Varying a minibinder against a bacterial peroxiredoxin

The target is a bacterial thioredoxin-dependent peroxiredoxin.

Target sequence: MTAAVLALAALGEFAHAYPLKVGAVAPDFSAPAGDGTQFKLADYLGRKPVVLFFYPKDGTPGCTKEVCSVRDAFPEIRKFDAVVAGLSYDSVESHQRFAAKHSLPFPLLSDPDGAIAKLYGAYRRIFAKRITFVIGLDKKIAYVDLAVDPEVHGQELVKVLAGLSAEKSR

Starting binder sequence: ELNFENEPPMSPEEFLELVREMRDEFIEPLIKEFVQAKEEGDKEGMEESKELIEESLEKFKLLIEQFLR

Modelled complex:
Amino acid sequence: MTAAVLALAALGEFAHAYPLKVGAVAPDFSAPAGDGTQFKLADYLGRKPVVLFFYPKDGTPGCTKEVCSVRDAFPEIRKFDAVVAGLSYDSVESHQRFAAKHSLPFPLLSDPDGAIAKLYGAYRRIFAKRITFVIGLDKKIAYVDLAVDPEVHGQELVKVLAGLSAEKSR
Amino acid sequence: ELNFENEPPMSPEEFLELVREMRDEFIEPLIKEFVQAKEEGDKEGMEESKELIEESLEKFKLLIEQFLR
Repeated sequence: MTAAVLALAALGEFAHAYPLKVGAVAPDFSAPAGDGTQFKLADYLGRKPVVLFFYPKDGTPGCTKEVCSVRDAFPEIRKFDAVVAGLSYDSVESHQRFAAKHSLPFPLLSDPDGAIAKLYGAYRRIFAKRITFVIGLDKKIAYVDLAVDPEVHGQELVKVLAGLSAEKSR
Repeated sequence: ELNFENEPPMSPEEFLELVREMRDEFIEPLIKEFVQAKEEGDKEGMEESKELIEESLEKFKLLIEQFLR
């Protein structure tokens, strides 16, 4: 592949029909969060591992299990100094209610036109695919889960982050 | 928010996958939650499940309209 084609892919100028793979450069973005803040991925890239989990819709039983699983594992996830954010097409207002109802300790990001999902290849019409990405300290996708099990997702993320931490040095 | 006007046509396979996902992720489990809330006398749970079903069906209507064009 020519340098120009690689540079375009690295900048995320193309909507992806399929999920980004391990080794891909993580596309940058900003999004409003349910807690009233603006999430800026650039604040964390190269500084902390970042967990981005796309999910279809606030309040459904599967998504509720997923966010609660991640919430319950969050103390362990934080031991790896990782940032966690959920993403769906729902509004900031929907995210605020969903996060408050379940006491979520991480932001839910609003992607109402699916633009961020398109950058990551998690886009599907009307609601996002259930896909989780972990971005490593090299600013590249270090892990992708295409078949998220909502009930155990938090513990799966602890294992992934532990594995990445062990690879970092020693 | 969602705007499908500039998107490529949806293949029959993509449409059927979304129909199955709507059934499996949204409609069926929300109906089960509604039934359970009704059995427990949980009026708030009934209303929440109903609102999510209605919202999901509204989005599904947009999907159908796009496919049928």

All structures and outcomes here are computed predictions, not experimental measurements.

Problem 1. The binder's loop residue E7 forms salt bridges with target K118 and R125 and a hydrogen bond with Y123. Would the binder be predicted to bind better or worse after E7W?

Solution. Much worse, and the variant has no reliable bound position. Tryptophan is bulky and uncharged, so it probably cannot replace a carboxylate beside these positive side chains. The starting design remains the running best.

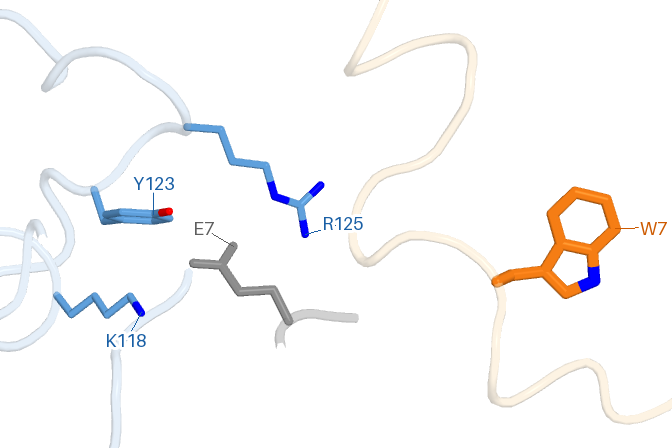
E7W overlaid on the earlier pose, with the old side chain gray, the new one orange, and target K118, Y123 and R125 blue. These views use one predicted model apiece and draw its polar contacts as dashes; the text goes by what most predictions agree on, which may be fewer bonds.

Problem 2. The binder's loop residue L2 rests against target Y89, D113 and I126, while S56 in helix 2 grazes target K57. In which direction do L2E and S56M together push predicted binding?

Solution. Nowhere much, so neither is kept. E2 has no lasting target contact, and M56 lies against target K57 and F127. The binder shifts, separating its F4 from target R125 and its L18 and E21 from target F127. Gains and losses may cancel.

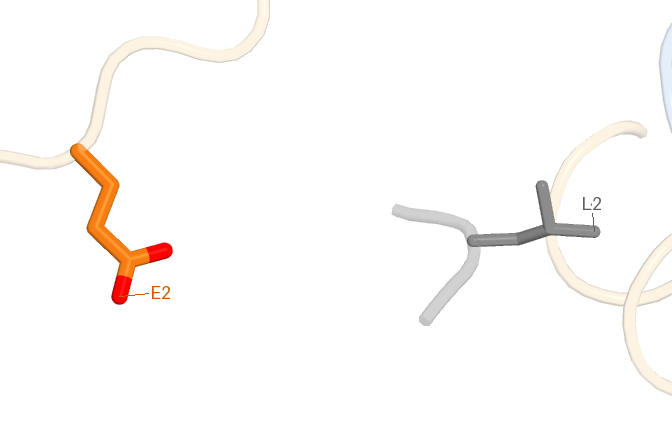
L2E, with the old binder overlaid on the new pose and no target residue near enough to draw.

Problem 3. L30, in the binder's helix 1, sits against target P61. L30K: keep or toss?

Solution. Toss; predicted binding worsens. K30 hydrogen-bonds to the backbone of target G59 but leaves P61, and binder E25 loses its salt bridge to target R130. The new polar contact is probably poor compensation for uncovering the nonpolar proline ring.

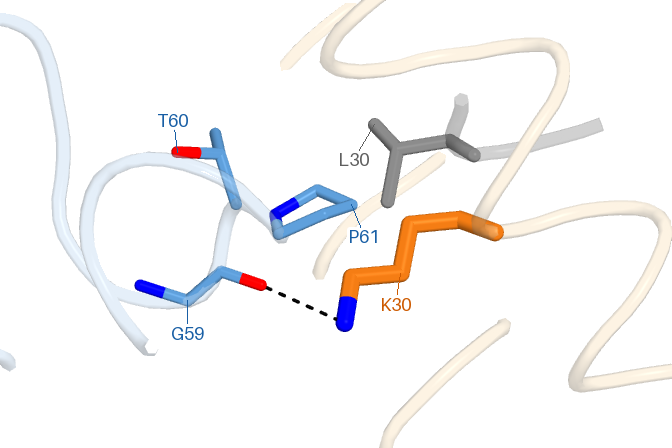
L30K beside target G59, T60 and P61.

Problem 4. K59, in the binder's helix 2, leans on target I126. Is the K59R variant expected to bind more tightly than the running best?

Solution. No, about as tightly, so lysine stays. R59 touches target I126 and F127 and hydrogen-bonds to the I126 backbone. Its positive charge also sits near target K57, which may offset those gains.

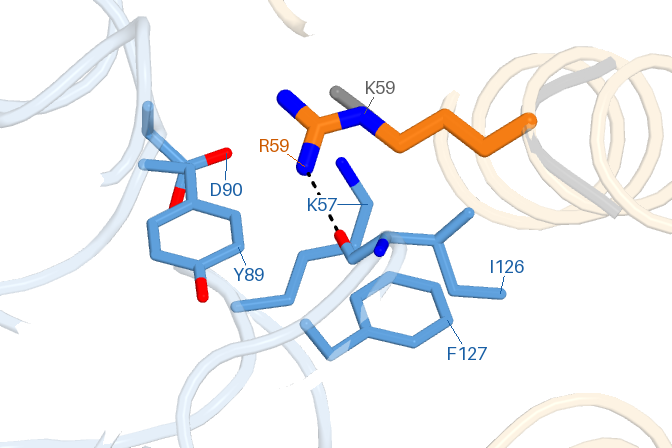
K59R with target K57, Y89, D90, I126 and F127.

Problem 5. K59N replaces that same lysine on target I126 with a short, neutral side chain. What is its impact on the bound state?

Solution. The modelled bound state is about as stable, and the mutation is dropped. N59 still reaches target I126, suggesting that this position does not need a positive charge.

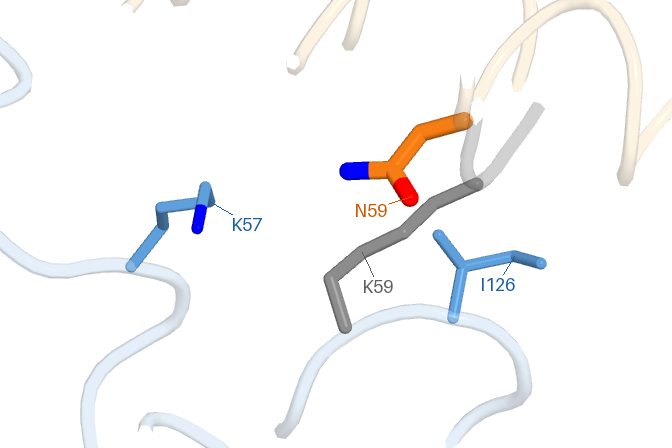
K59N near target K57 and I126.

Problem 6. Binder K59 touches target I126, while its helix neighbour F60 has no consistent target contact. Would predicted binding be better or worse after K59R plus F60Q?

Solution. Worse. R59 gains a salt bridge to target D90, but binder E25 loses its bridge to target R130. Since K59R alone changes little, suspicion falls on F60Q or the combination. The phenylalanine may support the binder's own fold.

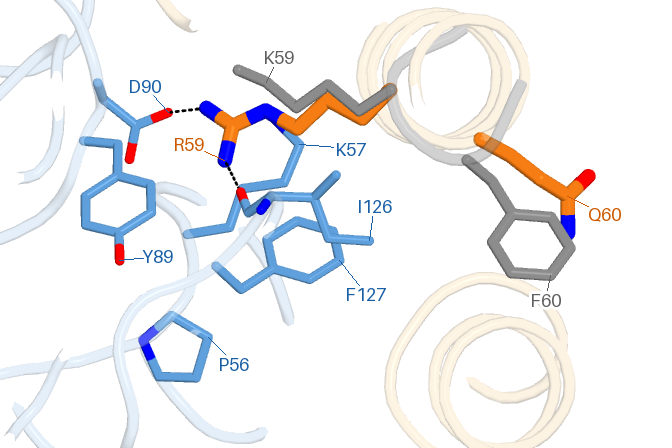
K59R and F60Q with target P56, K57, Y89, D90, I126 and F127.

Problem 7. L18, in the binder's helix 1, nestles against target R124 and F127. Which way does L18M push predicted binding?

Solution. Upward, making this the running best. M18 retains target R124 and trades F127 for I126. Elsewhere, binder L2 gains a backbone hydrogen bond with target P112, while binder E14 loses its salt bridge to target R125. Methionine's flexible, nonpolar chain may let the surfaces settle together more comfortably.

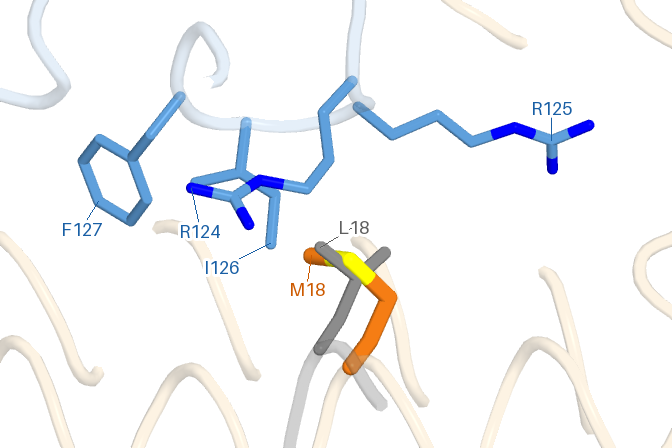
L18M beside target R124, R125, I126 and F127.

Problem 8. Binder M18 now touches target R124 and I126, and L52 in helix 2 covers target G59. M18R with L52Y: keep or toss?

Solution. Toss; predicted binding worsens sharply, and no dependable pose emerges. R18 could repel target R124, and tyrosine could be too large for the space over G59. This trial cannot separate the two.

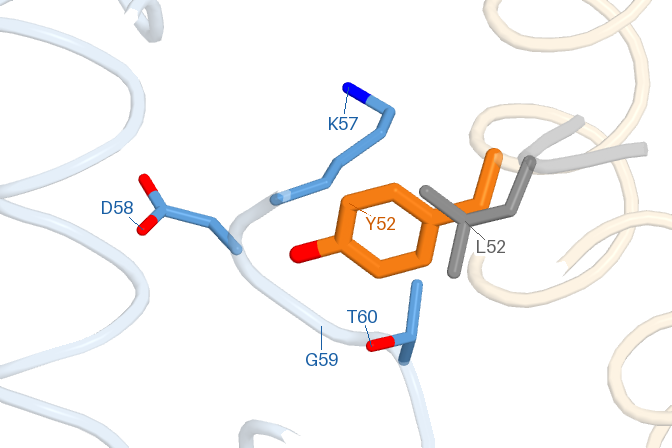
L52Y with target K57, D58, G59 and T60.

Problem 9. L52S alone shrinks the binder leucine covering target G59. Is this variant expected to bind more tightly than the running best?

Solution. No, far less tightly. S52 only skims the target loop from K57 to T60. Glycine has no side chain to offer, so the binder probably has to supply the bulk, and small, polar serine falls short.

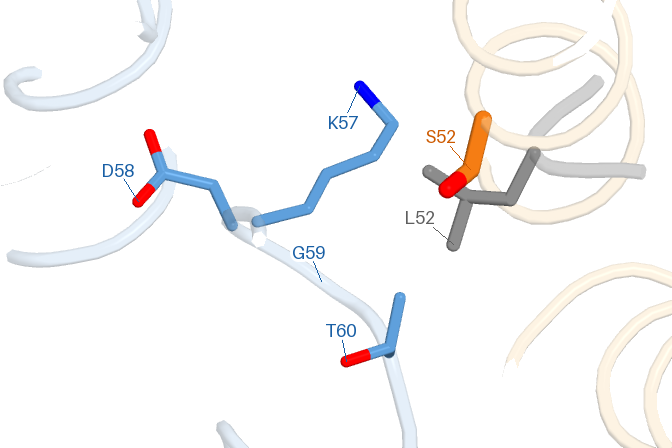
L52S with target K57, D58, G59 and T60.

Problem 10. Binder E7 engages target K118, Y123 and R125, while binder K59 lies on target I126 and F127, near the like charge of K57. How do E7W and K59V together affect the bound state?

Solution. It is predicted to be strongly destabilised, and the binder cannot be placed with confidence. E7W does similar damage alone in the starting design, making it the likely cause and leaving valine's effect unknown.

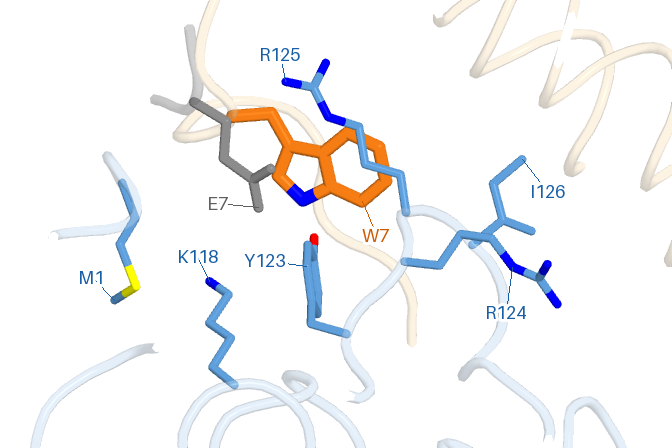
E7W overlaid on the earlier pose, with target M1, K118, Y123, R124, R125 and I126.

Problem 11. In the binder's helix 1, M18 contacts target R124 and I126, and E33 contacts target P61. Would predicted binding be better or worse after M18I and E33W?

Solution. Better, and both join the running best. I18 meets target R124 and F127, W33 rests on target P61, and binder E14 regains its salt bridge to target R125 as binder E7 loses its own. Aromatic rings often suit proline, and isoleucine keeps position 18 nonpolar, but either mutation could account for the gain.

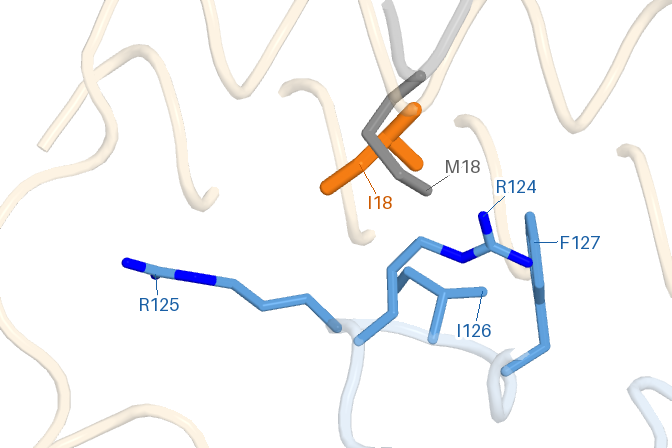
M18I beside target R124, R125, I126 and F127.

Problem 12. In the binder's helix 2, E47 makes no persistent target contact, and Q66 hydrogen-bonds to target R125. In which direction do E47K and Q66L move predicted binding?

Solution. Upward, so both are carried forward. K47 still has no regular partner, and L66 only brushes target R125 and I126, so their own contacts do not explain the result. The benefit may be indirect: binder E7 recovers its salt bridge to target R125, and binder E14 now presses against that arginine.

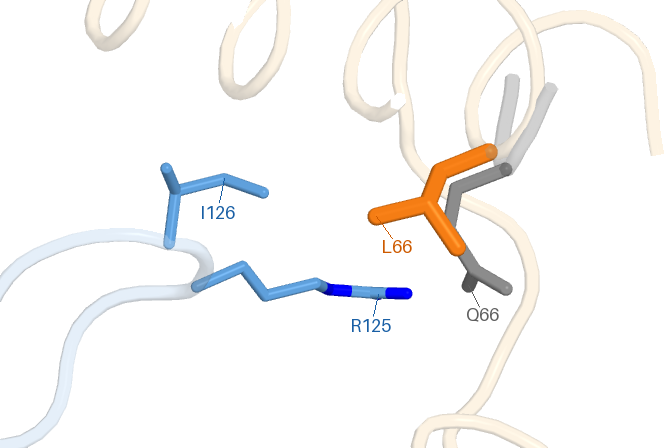
Q66L near target R125 and I126.

Problem 13. E1, at the tip of the binder's loop, lightly touches target P112 and D113, and P29 in helix 1 meets target P61. E1Y with P29I: keep or toss?

Solution. Toss; predicted binding falls steeply, with no trustworthy pose to inspect. Replacing proline might reshape helix 1, though the tyrosine cannot be ruled out.

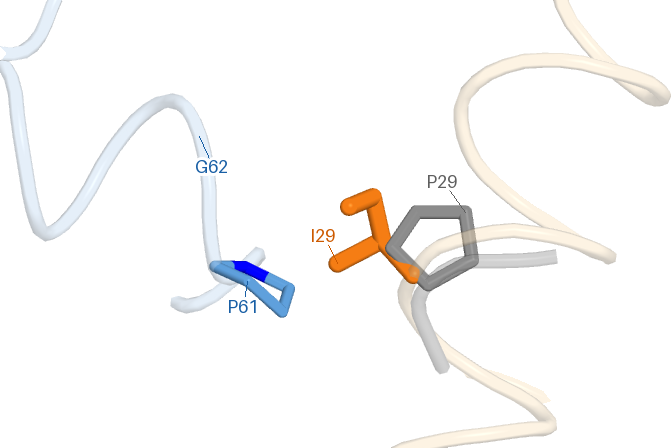
P29I overlaid on the earlier pose, with target P61 and G62.

Problem 14. Binder E7 again pairs with target K118 and R125 and hydrogen-bonds to Y123. Is the E7P variant expected to bind more tightly than the running best?

Solution. No, less tightly. P7 makes only glancing contact with target R125, and binder L2 loses its hold on target Y89, P112 and D113. As with tryptophan, the missing carboxylate is the likely problem, and it may help anchor the surrounding loop.

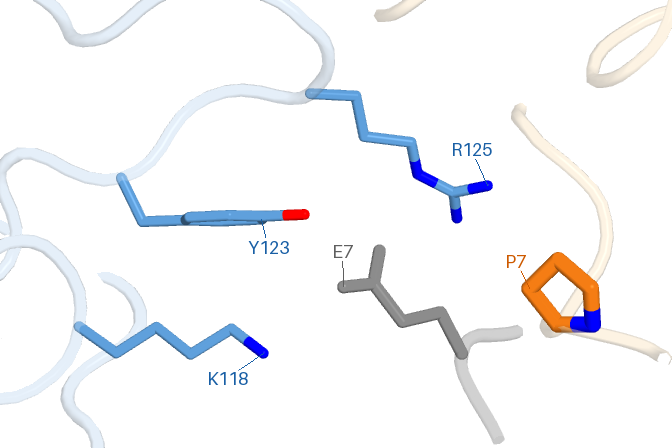
E7P with target K118, Y123 and R125.

Problem 15. In the binder's loop, E1 grazes target P112 and D113, and M10 lies against target R125. What do E1P and M10E do to the bound state?

Solution. The modelled bound state is greatly destabilised. P1 has no stable target contact, E10 scarcely reaches target R125, and binder L2 slips from target P112 and I126. Despite its opposite charge, E10 forms no salt bridge with the arginine. Lost methionine packing, a proline-induced change in the loop, or both could be responsible.

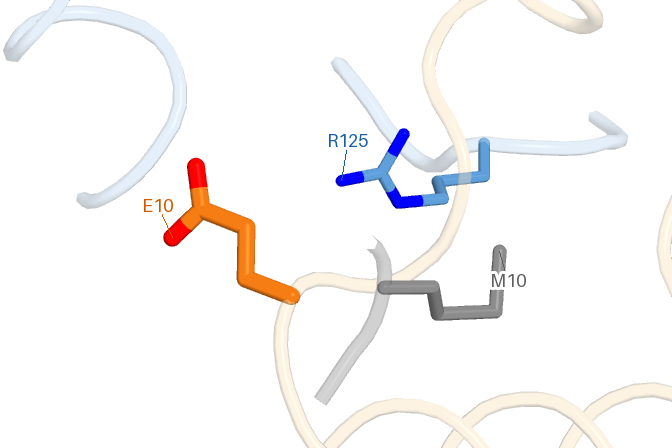
M10E near target R125, with the old binder overlaid on the new pose.

Problem 16. F26, in the binder's helix 1, sits among target P56, K57, T60 and F127. Which way does F26R push predicted binding?

Solution. Sharply downward. R26 retains target K57 and F127 but loses P56 and T60, and binder W33 comes off target P61. The site probably prefers a nonpolar ring to another positive charge beside K57.

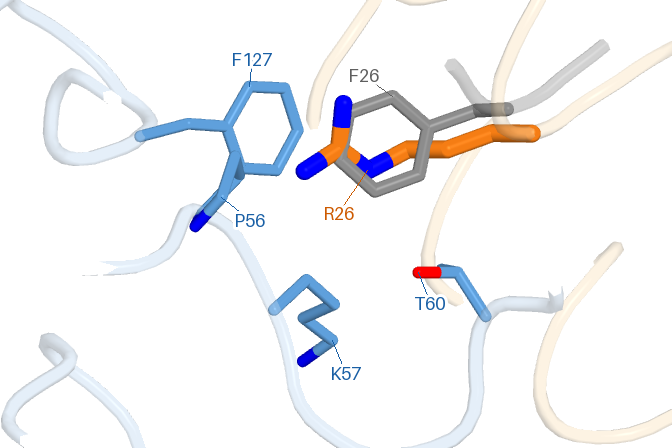
F26R among target P56, K57, T60 and F127.

The best design overall comes from trial 12 and differs from the start by L18I, E33W, E47K and Q66L. It is predicted to bind far better than the start, with a confidently modelled interface.

Final binder sequence: ELNFENEPPMSPEEFLEIVREMRDEFIEPLIKWFVQAKEEGDKEGMKESKELIEESLEKFKLLIELFLR

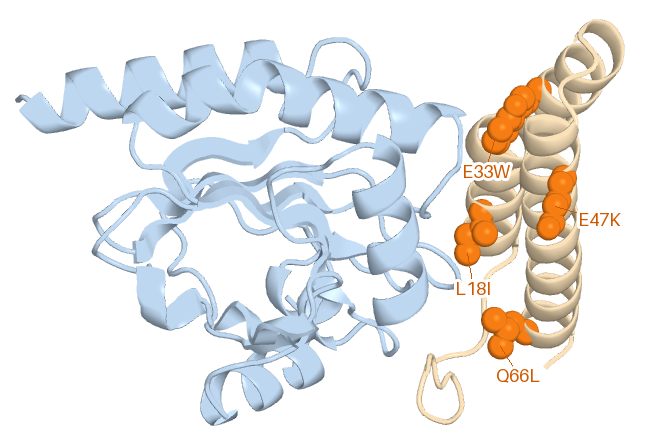
The final complex, with the target pale blue, the binder pale orange and side chains that differ from the start as orange spheres.

The predictions favor a binder that meets this target's positive side chains with well-placed acids. The clearest case is binder E7, which engages target K118, Y123 and R125. Binder E14, E21, E25, E48 and E55 pair with target R125, R124, R130, K101 and K57 respectively, although no trial varies them.

Among those charges, the predictions favor nonpolar packing: an aromatic F26 against target P56, K57, T60 and F127, a leucine at 52 over target G59, and a leucine at 30 on target P61. Methionine or isoleucine suits binder position 18, beside target R124, though I18 and W33 are supported only as a pair, as are K47 and L66. Binder position 59 is more forgiving, accepting lysine, arginine or asparagine.

The changes to avoid, by these predictions, are removing the binder's acid at 7, putting a positive charge at 26 or 30, and shrinking 52 to a small polar residue. Paired mutations also suggest caution about arginine at 18, tyrosine at 52, and replacing the binder's M10, P29 or F60.